# A minibinder for a bacterial glyoxalase family protein

The surface that concerned us was one helix of a bacterial glyoxalase family protein, together with the loops and strand just beyond it. The helix began with charged residues and continued into small and hydrophobic ones. Over it lay a helical minibinder of 65 residues.

Target sequence: MHFWWRKELEPPILNLLTDKPYTINMIYIEHIALNVRDLEGAKLFFCKYFGGMANEGYHNPKTGLHSYFITFGQGPRLEIMNWGDDMPHGNKDRHADGYQHISMSVGSREKVDEMTALLVADGYSCVNGPRYTGDGAYESVVLLPGGEEIELTV

Starting binder: QSPMARAFDRTDDDEGKRRILRLMAYTAVSNGSEEAVAALEKIIREHPRFREEGREALARVRRRQ

Co-folded model of the target and the binder:
Amino acid sequence: MHFWWRKELEPPILNLLTDKPYTINMIYIEHIALNVRDLEGAKLFFCKYFGGMANEGYHNPKTGLHSYFITFGQGPRLEIMNWGDDMPHGNKDRHADGYQHISMSVGSREKVDEMTALLVADGYSCVNGPRYTGDGAYESVVLLPGGEEIELTV
Amino acid sequence: QSPMARAFDRTDDDEGKRRILRLMAYTAVSNGSEEAVAALEKIIREHPRFREEGREALARVRRRQ
């Protein structure tokens, strides 16, 4: 019996016991993209209230695109984009098909309550909650000025 | 002190404080929260400028009981 076969054929189970921080080759949401009318305002919103870290930004002069990637610790990134003043206005009906909201975990019921209060104090619309949902989550929904729905949850 | 009451105390402008009072009333009605009622009562006692709005909020909560 070859020593080489036992070493190379052993499953990496013992290495799995070393608590690796990443799962290689898993599919995950790397980012979600959001078109916004006020790009700099959206960047400041996510950075100020949610601790987002924006990159330096990107500009494509051929298309007129300006964008940022915003990171929140180890989770998916948010891309925010603006295509210039002639960018079409979206459908503001909450029940229209398409992407409906982005949900931000803020860690606790107490943080949902506190952050929602600070957001409304600063003039953002809260259109739902804070409350328990029918499936037992605790959440609120606030709007960016463009009507984009941002959910705060535990 | 409740998280919303802390946000009320931290807020400098009167319109922002009024928005928080309306949120506190909503959560008291929606969640049946005695903590929210107590926080409204404390604001009524300690902040004369907002006493009318606080009493209206509290009256709305009490009608739902």

Every structure and outcome here came from a computer model, so they are plausible predictions, untested by experiment. A script chose the replacements, and each step was compared with the best design so far, the current lead. All replacements were in the binder, and all residues numbered above 100 belong to the target.

## 1. P3G+Y26Q

We began with Pro3, which rested on the target's Glu110 and Glu114, and Tyr26, which lay against Gly129. The variant ranked higher and became the current lead.

Both new residues only grazed the target, but salt bridges appeared from Arg6 to Glu114 and from Glu35 to Arg109, and Arg19 packed against Ala121. Shedding bulk may have let the binder settle differently.

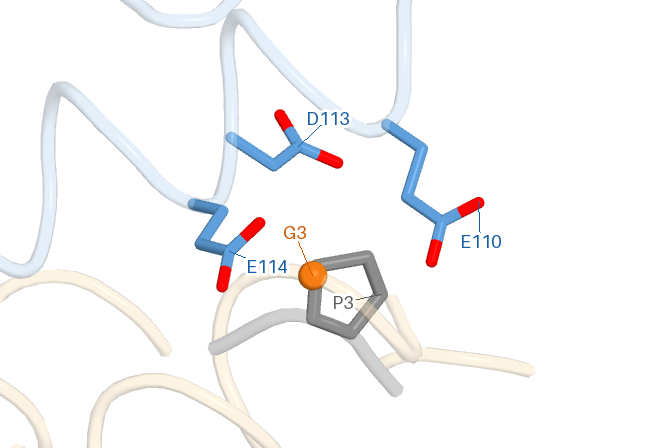
P3G beside Glu110, Asp113 and Glu114, with the old side chain in gray, the new in orange and target residues in blue. Throughout, dashed lines are the polar contacts of just the one model drawn; only those that persist from model to model count as bonds in the text.

## 2. T11V+E35K

Thr11, in a loop, touched Ala121, while Glu35 held its salt bridge to Arg109. The ranking hardly moved, so the current lead stayed.

Val11, similar in shape to threonine, kept the contact. Lys35 lost touch with the target, suggesting that this bridge was dispensable.

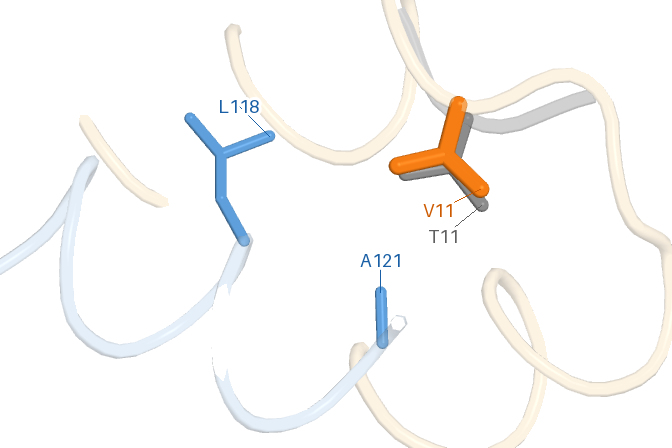
T11V with the target's Leu118 and Ala121.

## 3. M4F+V29I+E35D

Met4 lay across Asp113, Ala117 and Pro130, Val29 had no lasting target contact, and Glu35 paired with Arg109. This combination was predicted to boost binding and was carried forward.

Phe4 covered Asp113 and Pro130, and Ala7 gained contact with Glu114. Asp35 kept the bridge despite nearing the like-charged Asp113, while Ile29 stayed off the interface. Aromatic rings often pack well on proline, but the gain belonged to the trio.

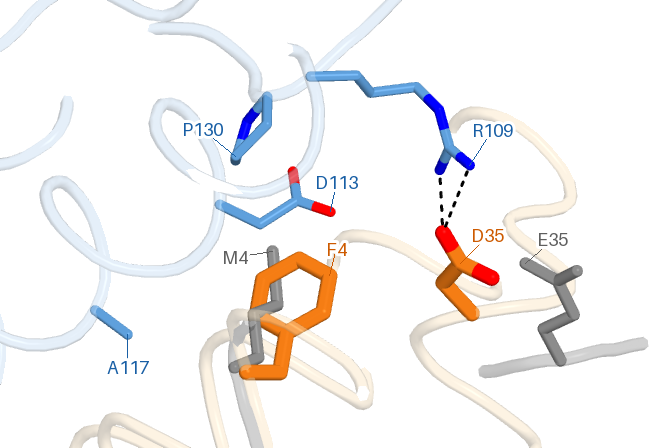
M4F and E35D among Arg109, Asp113, Ala117 and Pro130.

## 4. F4W+I20F+N31D

Phe4 sat on Asp113 and Pro130, and Ile20 on Ala117 and Ala121. Asn31 touched Arg131 and hydrogen-bonded to the Pro130 backbone. These replacements were expected to hurt badly and were dropped.

The model could no longer place the binder reliably. Larger rings may have crowded the interface, and aspartate cannot donate a hydrogen bond as asparagine does.

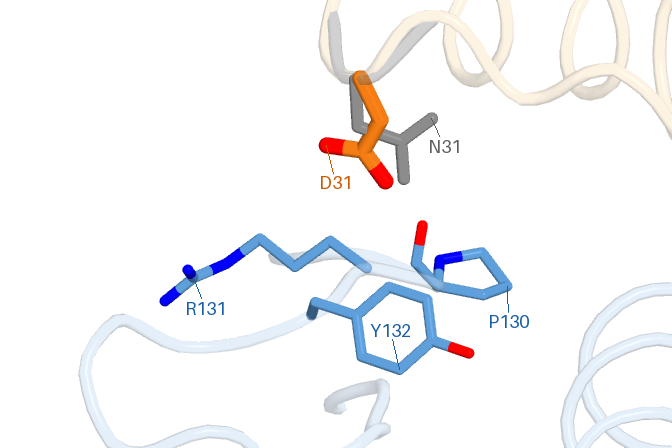
N31D, laid onto the earlier design's pose, near Pro130, Arg131 and Tyr132.

## 5. T11M+R19E

Thr11 touched Ala121. Arg19 lay along Val120, Ala121 and Gly123, hydrogen-bonding to the Ala121 backbone. The variant ranked far lower.

Met11 still reached Ala121 and Leu23 picked up Pro130, but Glu19 merely brushed the helix. Exposed carbonyls at a helix end favor positive hydrogen-bond donors, making the loss of arginine the likelier cause.

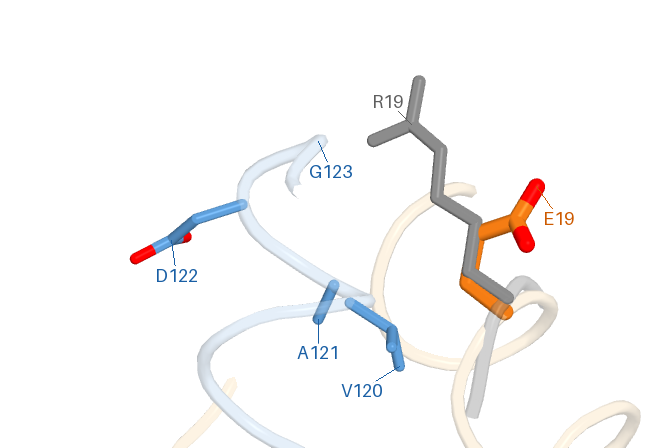
R19E beside Val120, Ala121, Asp122 and Gly123.

## 6. F4A+D35T

Here the ring of Phe4 covered Asp113 and Pro130, and Asp35 bridged to Arg109. Replacing both was predicted to diminish binding, and the current lead stood.

Ala4 no longer reached Pro130, and Thr35 made no stable contact. Since step 2 had tolerated losing the bridge, the missing ring probably mattered more.

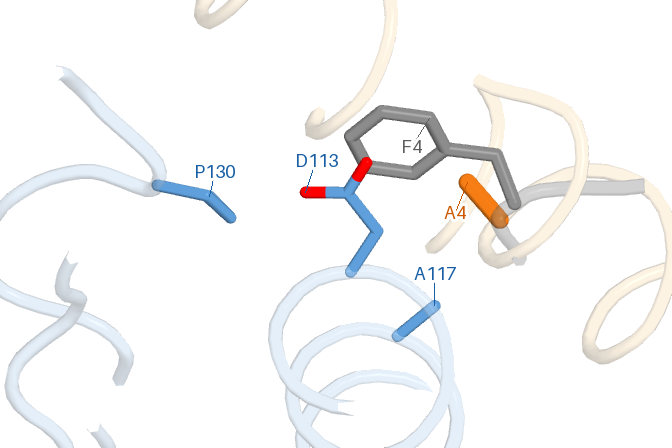
F4A with Asp113, Ala117 and Pro130.

## 7. S2N+I20V

Ser2 had no regular partner on the target, while Ile20 packed against Ala117 and Ala121. The pair was expected to help, and this design became the current lead.

Asn2 remained free, and Val20 touched the same alanines. A smaller side chain might suit that flat patch, though the contacts did not explain the gain.

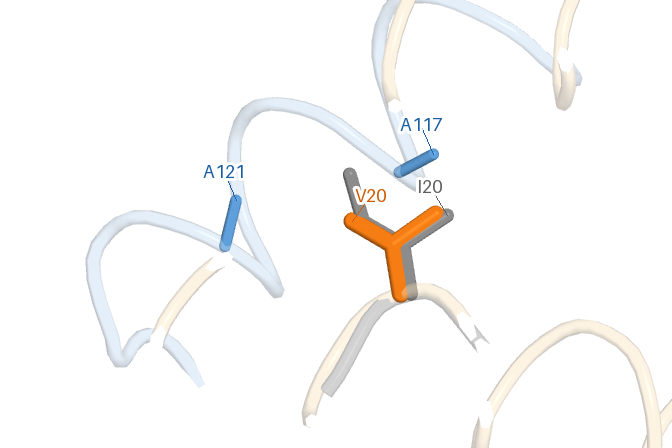
I20V facing Ala117 and Ala121.

## 8. A7N+L23A

Ala7 nestled against Glu114, Ala117 and Leu118, and Leu23 against Thr116, Ala117 and Val120. The ranking fell sharply.

No dependable arrangement of the complex emerged. Asparagine probably forced a polar group into a tight spot, while alanine removed hydrophobic packing. Either could have been enough.

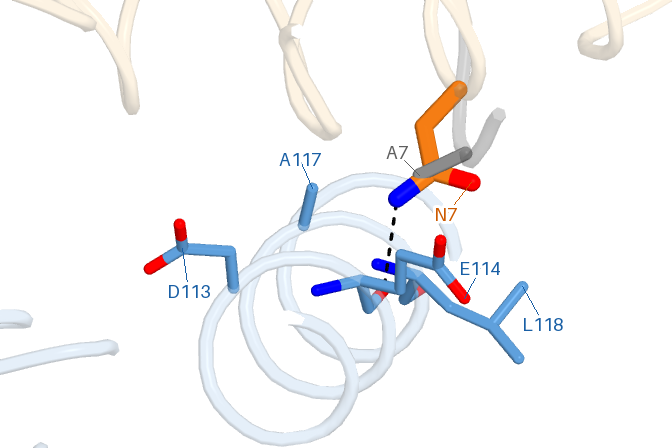
A7N near Asp113, Glu114, Ala117 and Leu118.

## 9. S30N+H47V

Neither Ser30, in the second helix, nor His47, in a loop, consistently touched the target. Predicted binding was essentially unchanged, and neither replacement was kept.

Asn30 and Val47 also stayed clear of the target, which presumably explained the indifference.

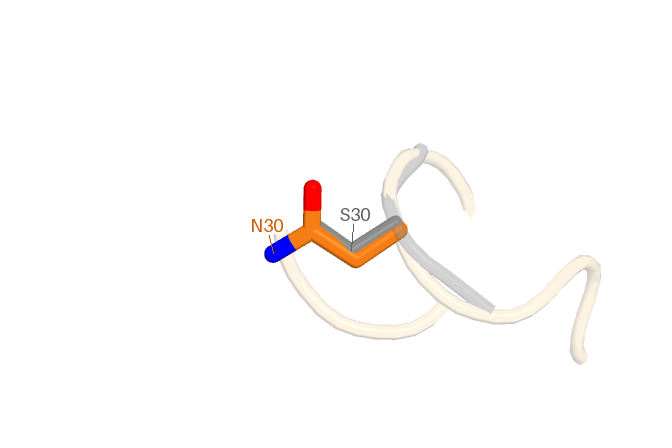
S30N, with no target residue near enough to draw.

## 10. R6H+D35W

Arg6 formed a salt bridge with Glu114, and Asp35 with Arg109. The variant ranked level with the current lead, which stayed.

His6 hydrogen-bonded to Glu114, Trp35 lay against Arg109, and Gln1 reached Glu110. These contacts may have compensated for the bridges, or exposed charge pairs may have been worth little.

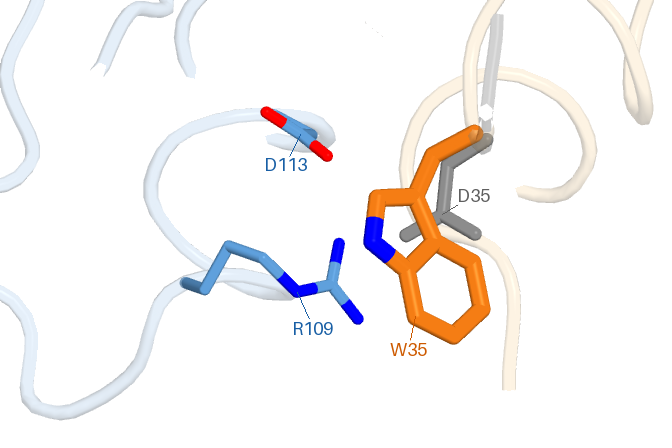
D35W beside Arg109 and Asp113.

## 11. R10A+R60E

Arg10 bridged to Glu114 and leaned on Leu118, while Arg60 was off the interface. The replacements were expected neither to help nor to hurt, and were left behind.

Ala10 just skimmed Leu118, and Glu60 found no partner. Perhaps Arg6 was company enough for Glu114.

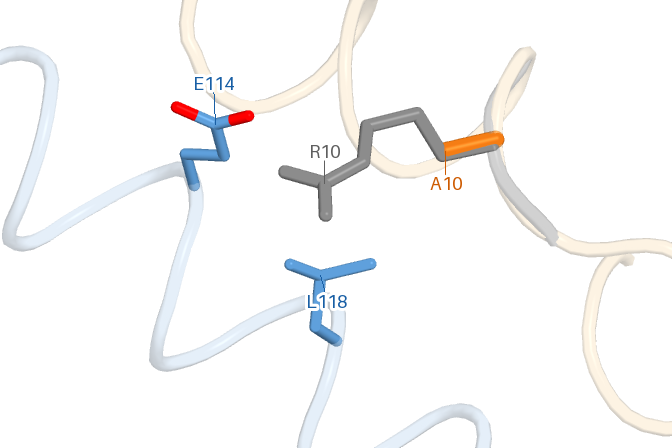
R10A with Glu114 and Leu118.

## 12. A7Q+G16V+R19N

Ala7 fitted against Glu114, Ala117 and Leu118, Gly16 grazed Ala121, and Arg19 held the end of the target helix. Together the replacements were predicted to diminish binding severely.

The binder's placement became uncertain. Gln7 and Val16 plausibly added bulk where room was scarce, and Asn19 lacked arginine's reach and charge.

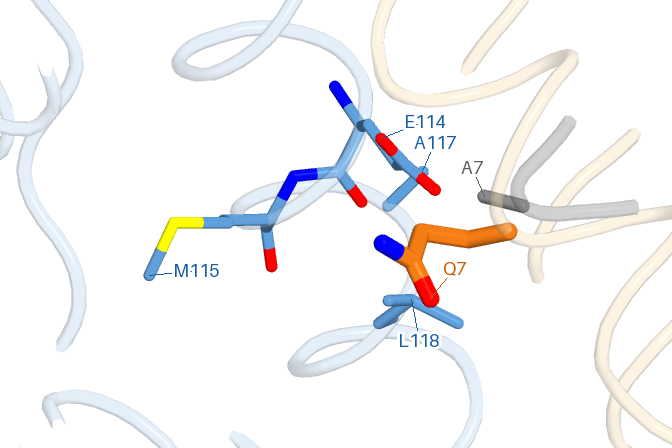
A7Q, laid onto the earlier design's pose, near Glu114, Met115, Ala117 and Leu118.

## 13. R6W+R19Y+L23F

Arg6 paired with Glu114, Arg19 bonded to the Ala121 backbone, and Leu23 covered Thr116, Ala117 and Val120. This design ranked much lower.

Trp6 packed on Glu110 and Glu114, and Phe23 extended to Cys126 and Pro130. But Tyr19 lost the hydrogen bond, Thr11 and Val20 left their alanine partners, and Arg10 approached the like-charged Lys111. The rings may have levered the binder off the helix.

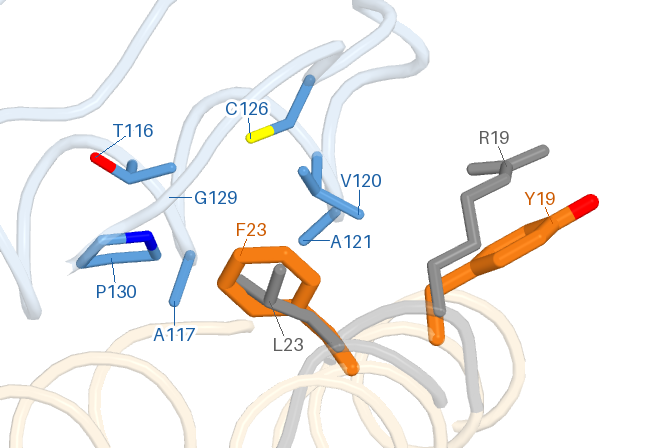
L23F and R19Y among Thr116, Ala117, Val120, Ala121, Cys126, Gly129 and Pro130.

## 14. G3P+R19E+D35Y

Gly3 skimmed Glu110, Asp113 and Glu114, Arg19 gripped the helix end, and Asp35 bridged to Arg109. A large loss of binding was predicted.

Pro3 packed on those acidic residues and Tyr35 on Arg109, while Glu19 kept only Val120. Phe4 shifted from Pro130 to Ala117, and Ala7 lost Glu114. Suspicion again fell on losing Arg19, although restoring proline could have contributed.

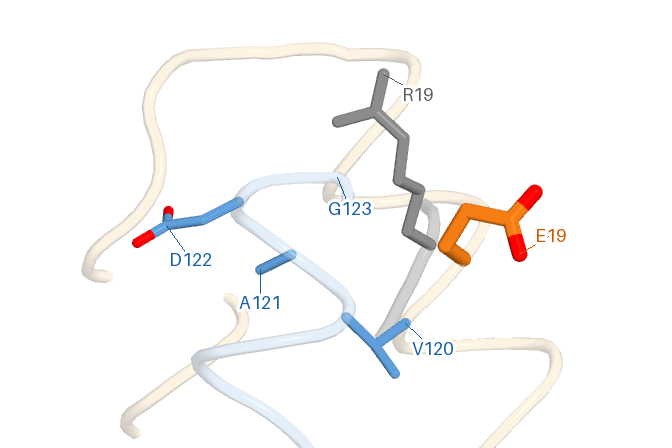
R19E with Val120, Ala121, Asp122 and Gly123.

## 15. D9L+R10A

Asp9 had no settled target contact, and its neighbor Arg10 engaged Glu114 and Leu118. The ranking held steady, as did the current lead.

Leu9 found nothing on the target to pack against, and Ala10 only brushed Leu118. As in step 11, the bridge seemed optional.

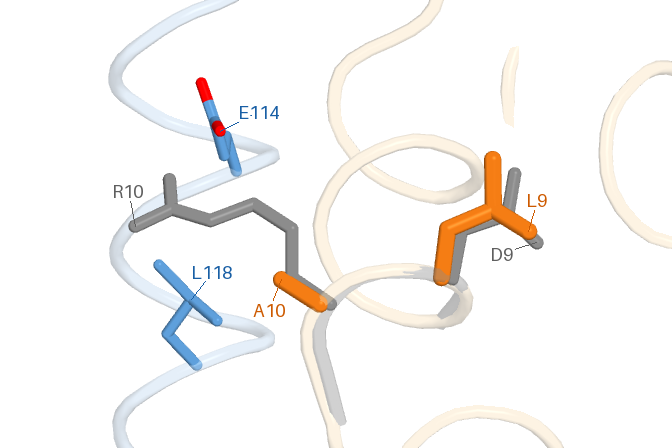
R10A and D9L near Glu114 and Leu118.

## 16. R6M+L23I+D35E

Arg6 and Asp35 bridged to Glu114 and Arg109 respectively, while Leu23 rested on Thr116, Ala117 and Val120. The set was expected to hurt and was not adopted.

Met6 touched Glu114 without a polar bond, Ile23 traded Thr116 for Cys126, and Glu35 kept the bridge. Isoleucine's different branching or the lost polar contact could account for the drop.

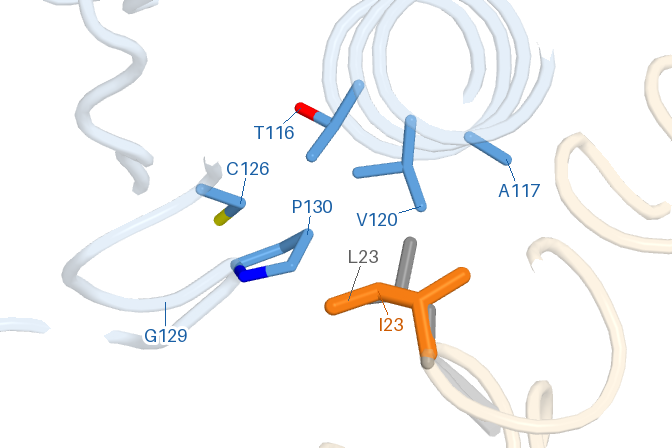
L23I among Thr116, Ala117, Val120, Cys126, Gly129 and Pro130.

## 17. R10A+R55E

Arg10 met Glu114 and Leu118, whereas Arg55, in the fourth helix, had no persistent target contact. Little change in binding was predicted, so the current lead remained.

Ala10 again gave up the bridge, and Glu55 stayed off the target. Neither arginine appeared essential.

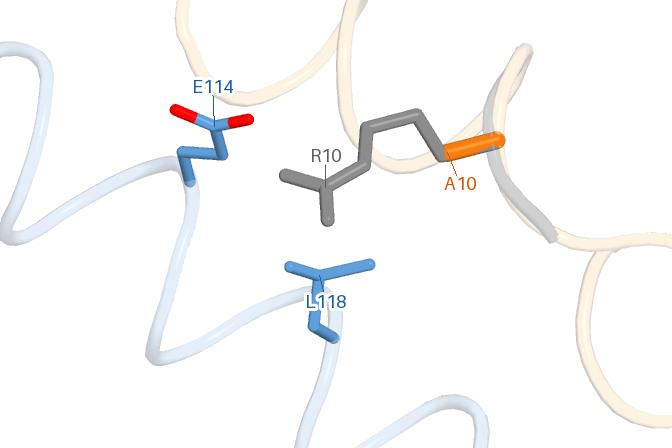
R10A beside Glu114 and Leu118.

## What this target wanted from a binder

The best design came from step 7 and carried S2N+P3G+M4F+I20V+Y26Q+V29I+E35D. It ranked far higher than the start, with a confidently modelled interface.

Final binder: QNGFARAFDRTDDDEGKRRVLRLMAQTAISNGSEDAVAALEKIIREHPRFREEGREALARVRRRQ

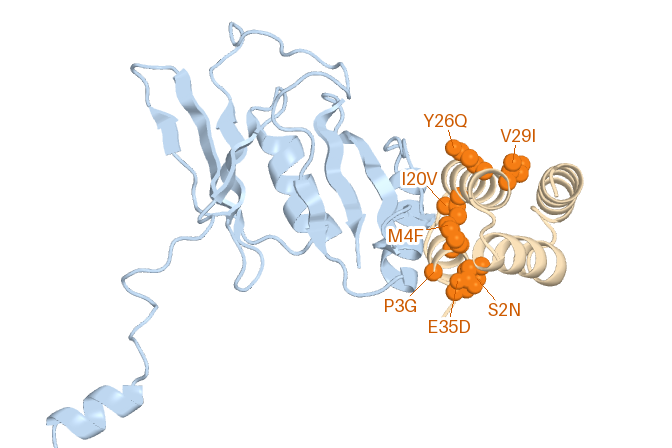
The final complex, with the target in pale blue, the binder in pale orange and side chains that differ from the start as orange spheres.

Because replacements always came in groups, the lessons for single positions were inferences. The predictions favored compact hydrophobic side chains against the target's Ala117, Leu118, Val120 and Ala121: alanine at binder position 7, valine at 20 and leucine at 23. Around that core they favored phenylalanine at 4, covering Pro130, and arginine at 19, donating a hydrogen bond to the Ala121 backbone. Thr27 and Asn31 added contacts at Pro130, and the best design kept a small residue at 3.

The outlying salt bridges looked negotiable, since position 6 tolerated histidine, 10 alanine, and 35 lysine or tryptophan. What the predictions argued against was larger polar residues at 7, aromatic bulk at 20 or 23, alanine at 4 or 23, and losing Arg19, which accompanied a steep fall every time.